Student: The target is a bacterial ESAT-6-like protein: MNMDDVHREMLQFRAALLDFNTHLGEALNNLETQHAEIAPHWKDEARQHYDEQWTQLHEIARRYVNQESVTHVEFLNSKLDALDRYLHGG

The starting nanobody, numbered sequentially along its chain, is: QLQLVESGGGLVQAGGSMRLSCAASRNSSPLIMGWHRQAPGKQRELVAKILLNLKDYADSVKGRFTISRDNTKNTVYLQMNSLKVEDTAVYYCAAAYSSDEPPYWGQGTQVTVSS

This is the structural model for those sequences.
């Protein structure tokens, strides 16, 4: 794989990553809303166990969406900028 | 190298609505896109920005303006409702690959709100 091929694949990956991060944020917001809406109607031991699992997943997902996803894309942009300058003399 | 092309500006009556569009270069995929405006004799000010699904608005436009983005078209939109005369300005599209870099700017599009 030459560096032109690497550059093309990184551009494709960046577009996919940006789209994934955007939709993950939207999906998480929707799940938060739906989770809040079922609370008054589902109040048994199975719900309590579900809430414990939800809390663990939610904290990880929200941290990714709010912080790590941005850093990940910014890092990729930095590397793409460096590669672009290498390939185009800049 | 990132190019931004705004469209959709013009003349509108107060209380009306207008939608601005800004297309970024193909395969550019900017992380942040947004809109700024500059009224005559004023400094350029942030109107709205979008970073992934996170949206931020100037207090003066909250509830009236909505920013959205179509990643498949590399295009950001500003839906402006309940327009006021004080919204009259040149609106500039802005985009950036990082939050700590100065943005790339479009050429601007005039929005004029008449009473």
């Amino acid at each position: 794989m030459n560096m032109d091929d690497v550059h093309r694949e990184m551009l494709q990956f960046r577009a996919a990553l940006l789209d994934f991060n955007t939709h993950l944020g939207e999906a998480l917001n929707n799940l938060e809303t739906q989770h809040a809406e079922i609370a008054p109607h589902w109040k048994d031991e199975a719900r309590q166990h579900y809430d414990e699992q939800w809390t663990q997943l939610h904290e990880i997902a929200r941290r990714y969406v709010n912080q790590e996803s941005v850093t990940h894309v910014e890092f990729l942009n930095s590397k793409l900028d460096a590669l672009d300058r290498y390939l185009h003399g800049g | 190298q990132l190019q931004l092309v705004e469209s959709g500006g013009g003349l509108v009556q107060a209380g009306g609505s207008m939608r601005l569009s800004c297309a970024a270069s193909r395969n550019s995929s900017p992380l942040i896109m947004g809109w700024h405006r500059q009224a005559p004799g004023k400094q350029r000010e942030l109107v709205a920005k979008i970073l992934l699904n996170l949206k931020d608005y100037a207090d003066s436009v909250k509830g009236r303006f909505t920013i959205s983005r179509d990643n498949t078209k590399n295009t950001v939109y500003l839906q402006m409702n309940s327009l006021k005369v004080e919204d009259t300005a040149v609106y500039y599209c802005a985009a950036a690959y990082s939050s700590d870099e100065p943005p790339y700017w479009g050429q601007g599009t005039q929005v004029t709100v008449s009473s």

How does it sit on the target?

Tutor: It lies against a helical surface. CDR1 meets target R14, V73 and E74, CDR2 covers target L18, N21, G25 and V70, and CDR3 reaches target R14, E74 and N77. Framework N71 hydrogen-bonds to target T22. All structures and effects here come from computation, not experiment.

Student: Binder S99, in CDR3, hydrogen-bonds to target E74 through both backbone and side chain. What does S99R do?

Tutor: Predicted affinity increases, making this the running best. Arginine keeps the backbone bond, forms a salt bridge with E74 and rests against target V70, while binder N71 gains contact with target L18. Pairing opposite charges probably helps.

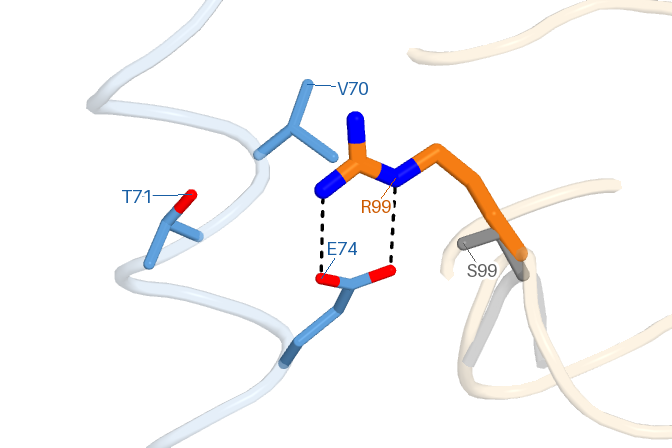
S99R beside target V70, T71 and E74, with the old side chain gray, the new one orange and target residues blue. Each close-up shows one of several predicted models, with close polar atoms joined by dashes; the text follows the consensus of the predictions, so the two can differ.

Student: Binder S29, in CDR1, lies against target R14. What about S29Y?

Tutor: The predicted effect is negative, so serine stays. Tyrosine touches target A15 and L18 as well as R14, so the contacts do not explain the loss.

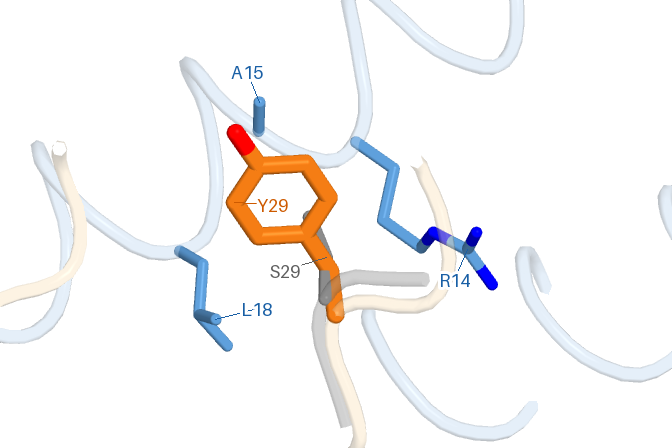
S29Y with target R14, A15 and L18.

Student: In CDR2, L51 touches target V70, and L54 only grazes target N66. How do L51M and L54I fare together?

Tutor: The pair is predicted to be advantageous, and both are carried forward. M51 still touches V70, I54 has no consistent partner, and binder N71 loses target L18. Flexible methionine may fit V70 better, but neither substitution can be credited alone.

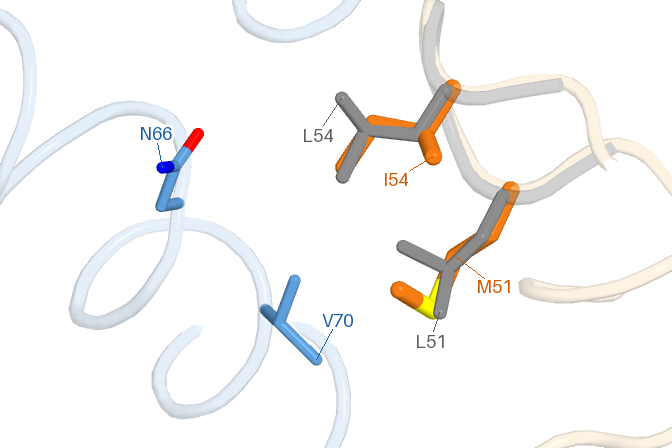
L51M and L54I with target N66 and V70.

Student: The next trial combines N53L and R99Y. Binder N53, in CDR2, touches target G25 and hydrogen-bonds to its backbone, while R99 pairs with target E74.

Tutor: The predicted effect is strongly negative, and neither is kept. The nanobody cannot be placed reliably, so there are no new contacts to read. Both substitutions remove polar groups that engage the target, and either could be responsible.

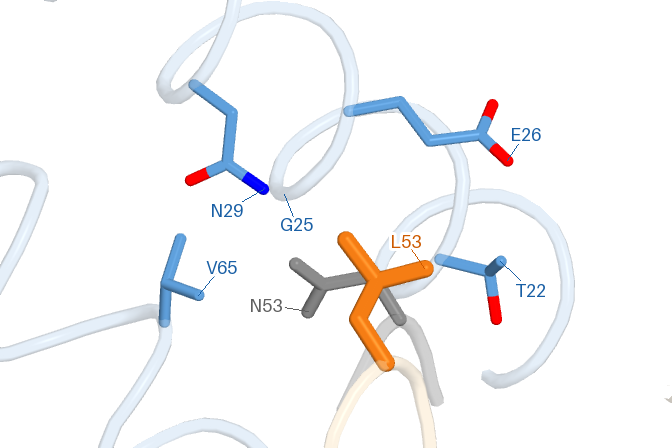
N53L with target T22, G25, E26, N29 and V65.

Student: And R99T alone, replacing the arginine that contacts target V70 and E74?

Tutor: Predicted affinity decreases, so R99 remains. Threonine hydrogen-bonds to E74 much as serine does, but lacks the salt bridge and the V70 contact. That suggests arginine's charge and reach both matter.

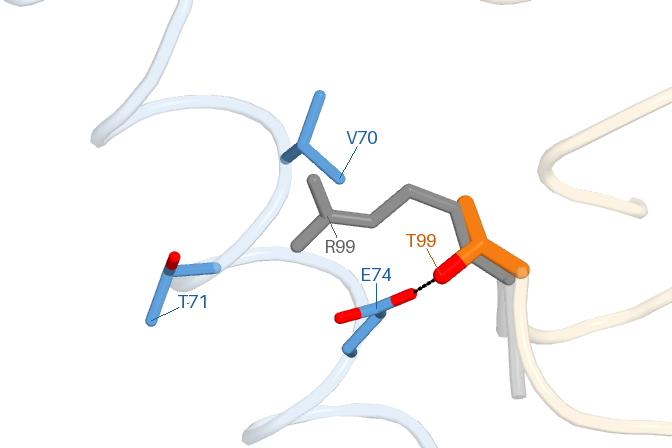
R99T with target V70, T71 and E74.

Student: Binder L52, in CDR2, sits against target L18, N21 and S69. What happens with L52Q?

Tutor: The predicted effect is positive, and Q52 joins the running best. Glutamine stays against L18 and N21 and adds hydrogen bonds to N21 and S69. Its amide seems to suit this partly polar patch, where leucine's side chain can form no such bonds.

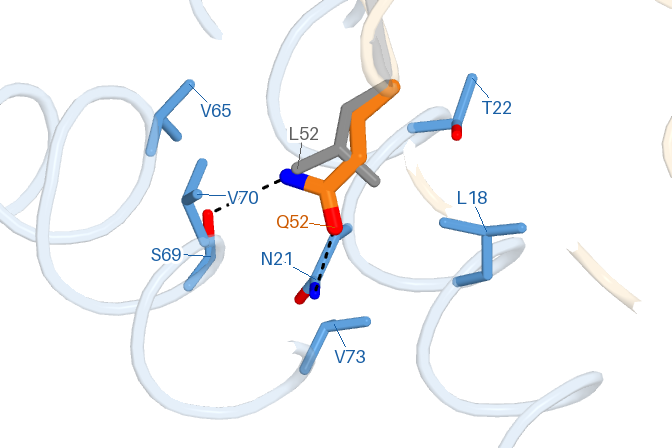
L52Q amid target L18, N21, T22, V65, S69, V70 and V73.

Student: Binder L31, in CDR1, rests on target V73 and E74, and R99 forms the salt bridge to E74. What about L31D with R99Y?

Tutor: This is predicted to be severely damaging, and both are dropped. No dependable binding arrangement emerges. Aspartate would put a negative charge near E74 just as the positive arginine disappears, which is plausibly unfavorable, though the two effects cannot be separated.

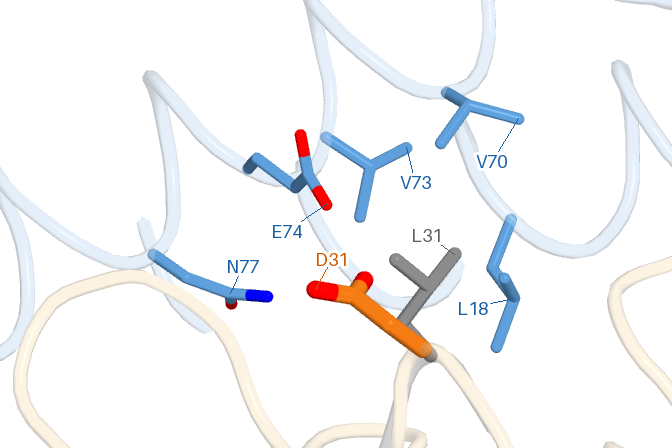
L31D, overlaid on the earlier design's pose, with target L18, V70, V73, E74 and N77.

Student: Binder S98, in CDR3, touches only target E74. How does S98W do?

Tutor: Predicted affinity increases, and W98 is carried forward. Tryptophan spreads across target E74, N77, S78 and D81, hydrogen-bonding to S78 and the E74 backbone. Binder Y97 also gains packing against target R14, and binder R99 against E74. The broad ring probably covers helix surface that serine cannot reach.

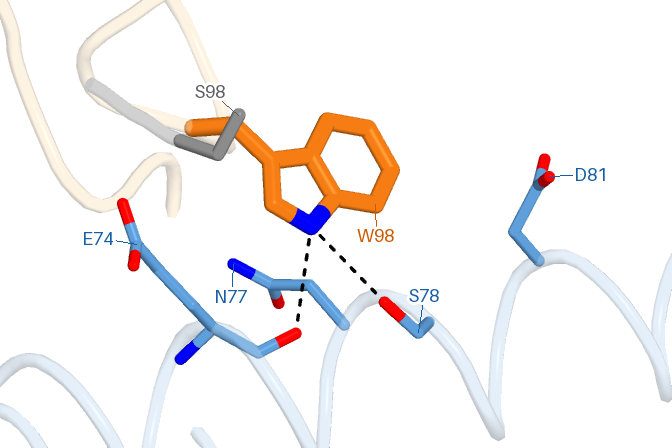
S98W with target E74, N77, S78 and D81.

Student: Its neighbor Y97 lies against target R14 and N77, with a backbone hydrogen bond to N77. What does Y97L do?

Tutor: It is predicted to be damaging, so tyrosine stays. Leucine preserves the N77 interactions but loses R14. An aromatic ring is likely the better partner for arginine's flat, charged end.

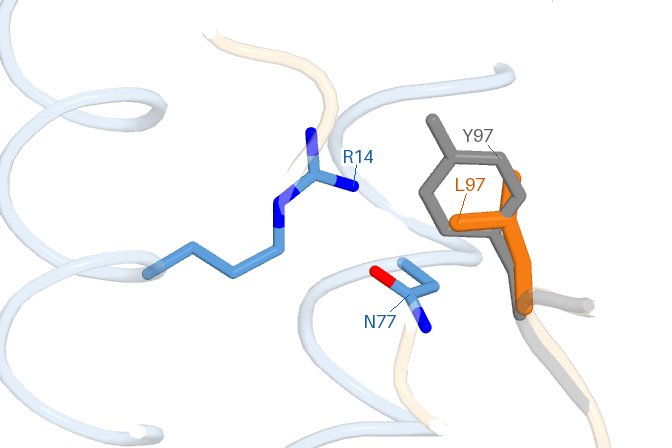
Y97L with target R14 and N77.

Student: What about L31I, swapping the leucine on target V73 and E74 for its isomer?

Tutor: The predicted effect is negative, and leucine is retained. Isoleucine touches target V70 and V73 but leaves E74. Binder Y97 also loses target R14, and W98 no longer lies against target S78 and D81. Branching closer to the backbone may disturb how CDR3 sits.

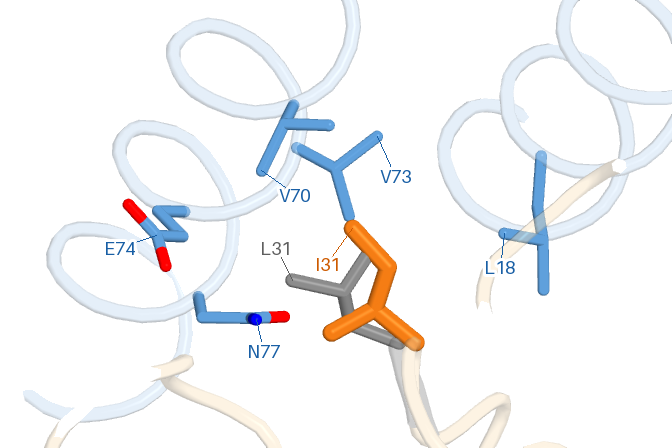
L31I with target L18, V70, V73, E74 and N77.

Student: And L31G, at that same contact with V73 and E74?

Tutor: Predicted affinity decreases sharply, so the running best stands. Glycine merely brushes target L18. Binder Q52 loses L18, and W98 loses its hydrogen bonds to target E74 and S78. Leucine apparently fills a space that helps seat the other loops.

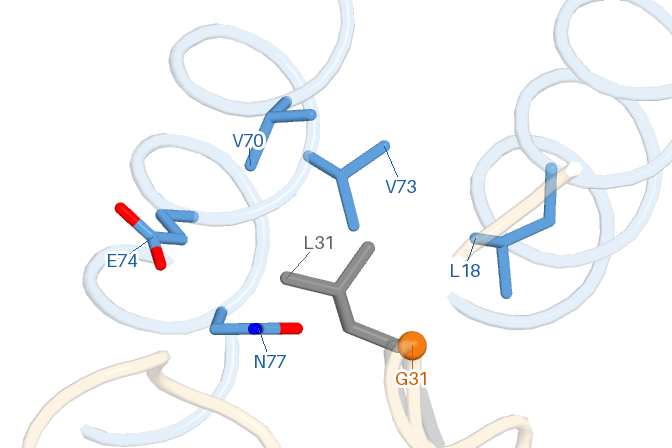
L31G with target L18, V70, V73, E74 and N77.

Student: In the running best, binder N53 touches target T22 and G25. What comes of N53D?

Tutor: It is predicted to be tolerated, with no clear change, so N53 stays. Aspartate keeps G25, loses T22 and hydrogen-bonds to target N29. The gain and loss may roughly cancel.

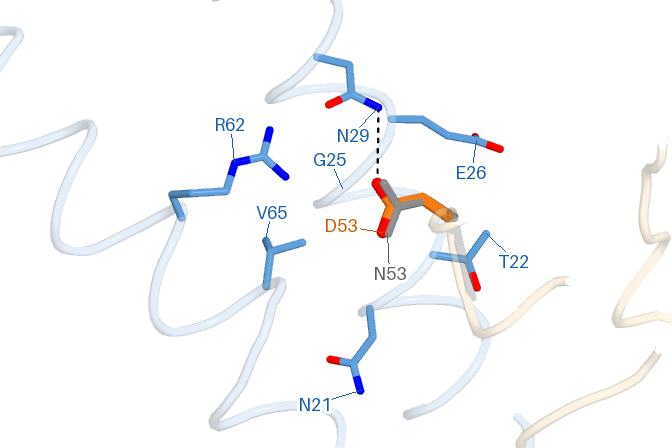
N53D with nearby target residues including T22, G25 and N29.

Student: How about Y97T, replacing the ring that meets target R14 and N77?

Tutor: The predicted effect is strongly negative, and it is not adopted. Threonine holds N77 but not R14, while binder W98 loses its hydrogen bonds and its contact with target D81. A small polar residue here seems to unsettle its neighbor too.

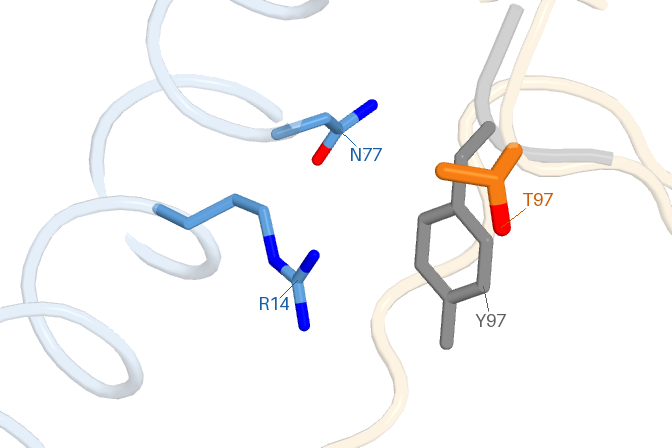
Y97T with target R14 and N77.

Student: Binder Q52 touches target L18 and N21 and hydrogen-bonds to N21 and S69. What does Q52T do?

Tutor: Predicted affinity decreases, so glutamine remains. Threonine only rests against N21, although binder I54 now meets target N66. It is polar, but probably too short to make glutamine's bonds.

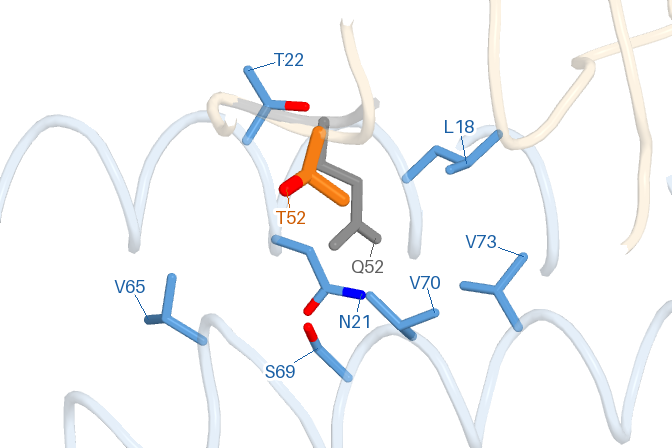
Q52T with nearby target residues including L18, N21 and S69.

Student: And Q52R, in that same patch of target L18, N21 and S69?

Tutor: Arginine is predicted to be highly damaging and is set aside. The complex is too uncertain for its contacts to explain why. Perhaps a long, charged side chain cannot fit where the neutral amide does.

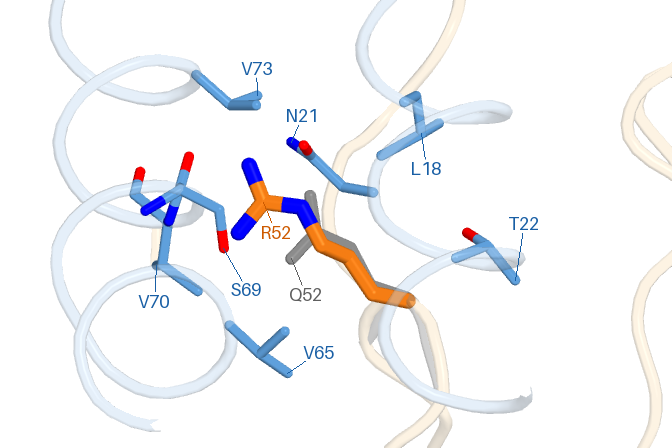
Q52R, overlaid on the earlier design's pose, with target residues including L18, N21 and S69.

Student: What if N53V puts a hydrophobic residue where asparagine meets target T22 and G25?

Tutor: Predicted affinity is essentially unchanged, as is the running best. Valine touches target G25 and E26, suggesting that this position does not require a polar group.

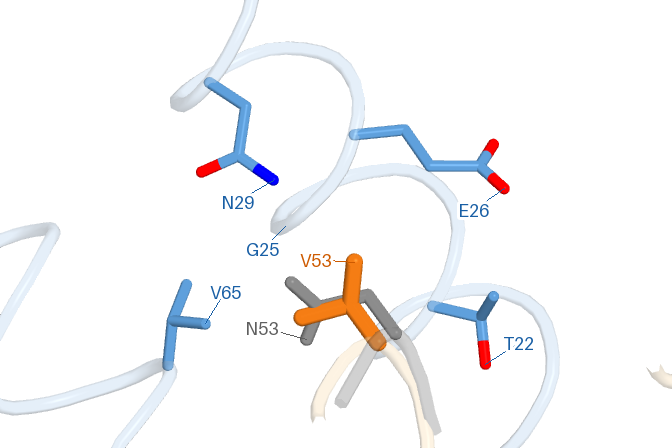
N53V with target T22, G25, E26, N29 and V65.

Student: And N53T, again beside T22 and G25?

Tutor: The predicted effect is neutral, and asparagine is kept. Threonine touches the same target residues. Such tolerance casts suspicion on R99Y in the earlier pairing with N53L, although neither of those is tested alone.

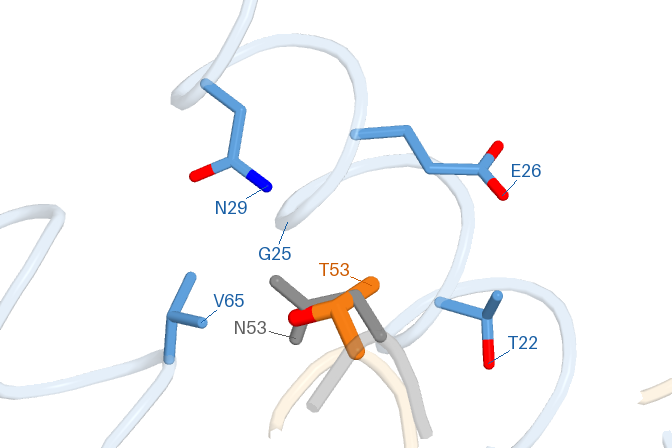
N53T with target T22, G25, E26, N29 and V65.

Student: What does Y97V do at the tyrosine's contact with target R14 and N77?

Tutor: It is predicted to be damaging, so Y97 stays. Valine keeps N77 and loses R14, and binder W98 gives up the same contacts as with Y97T. However, binder N27, L31 and N71 pick up target L11, V70 and L18, respectively. Those contacts, or valine's nonpolar character, may explain why it costs less than threonine.

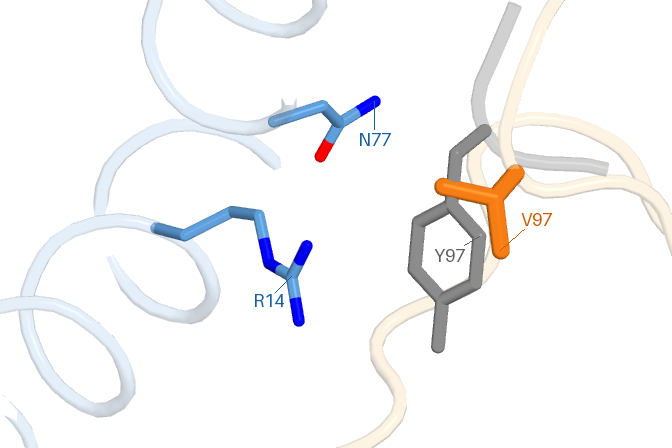
Y97V with target R14 and N77.

Student: Which design is best overall?

Tutor: The one carrying L51M, Q52 from L52Q, L54I, S98W and S99R. Its predicted affinity is far above the start's, and its interface is modelled with confidence: QLQLVESGGGLVQAGGSMRLSCAASRNSSPLIMGWHRQAPGKQRELVAKIMQNIKDYADSVKGRFTISRDNTKNTVYLQMNSLKVEDTAVYYCAAAYWRDEPPYWGQGTQVTVSS

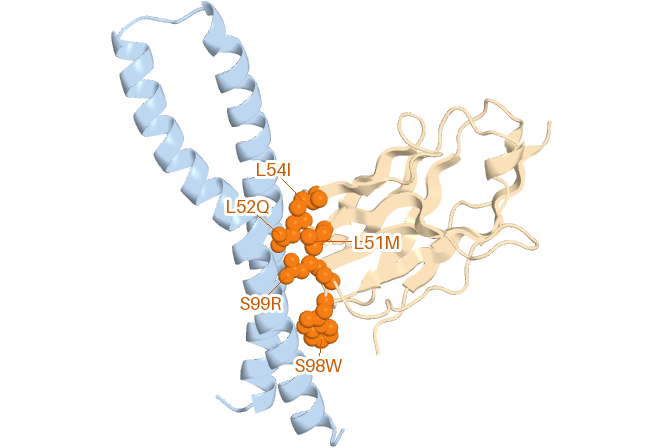
The final complex, with the target pale blue, the binder pale orange and side chains that differ from the start as orange spheres.

Student: So what does this target want from a binder?

Tutor: The predictions favor large side chains in CDR3: tyrosine at 97 against target R14 and N77, tryptophan at 98 along the helix from target E74 to D81, and arginine at 99 to pair with E74. They also favor leucine at binder 31 against target V73 and E74, and glutamine at 52 to hydrogen-bond with target N21 and S69. Binder M51 covers target V70, though its benefit is seen only alongside I54. Position 53 is permissive, accepting aspartate, valine or threonine.

They argue against tyrosine at binder 29, isoleucine or glycine at 31, threonine or arginine at 52, smaller nonaromatic residues at 97, and giving up the positive charge at 99.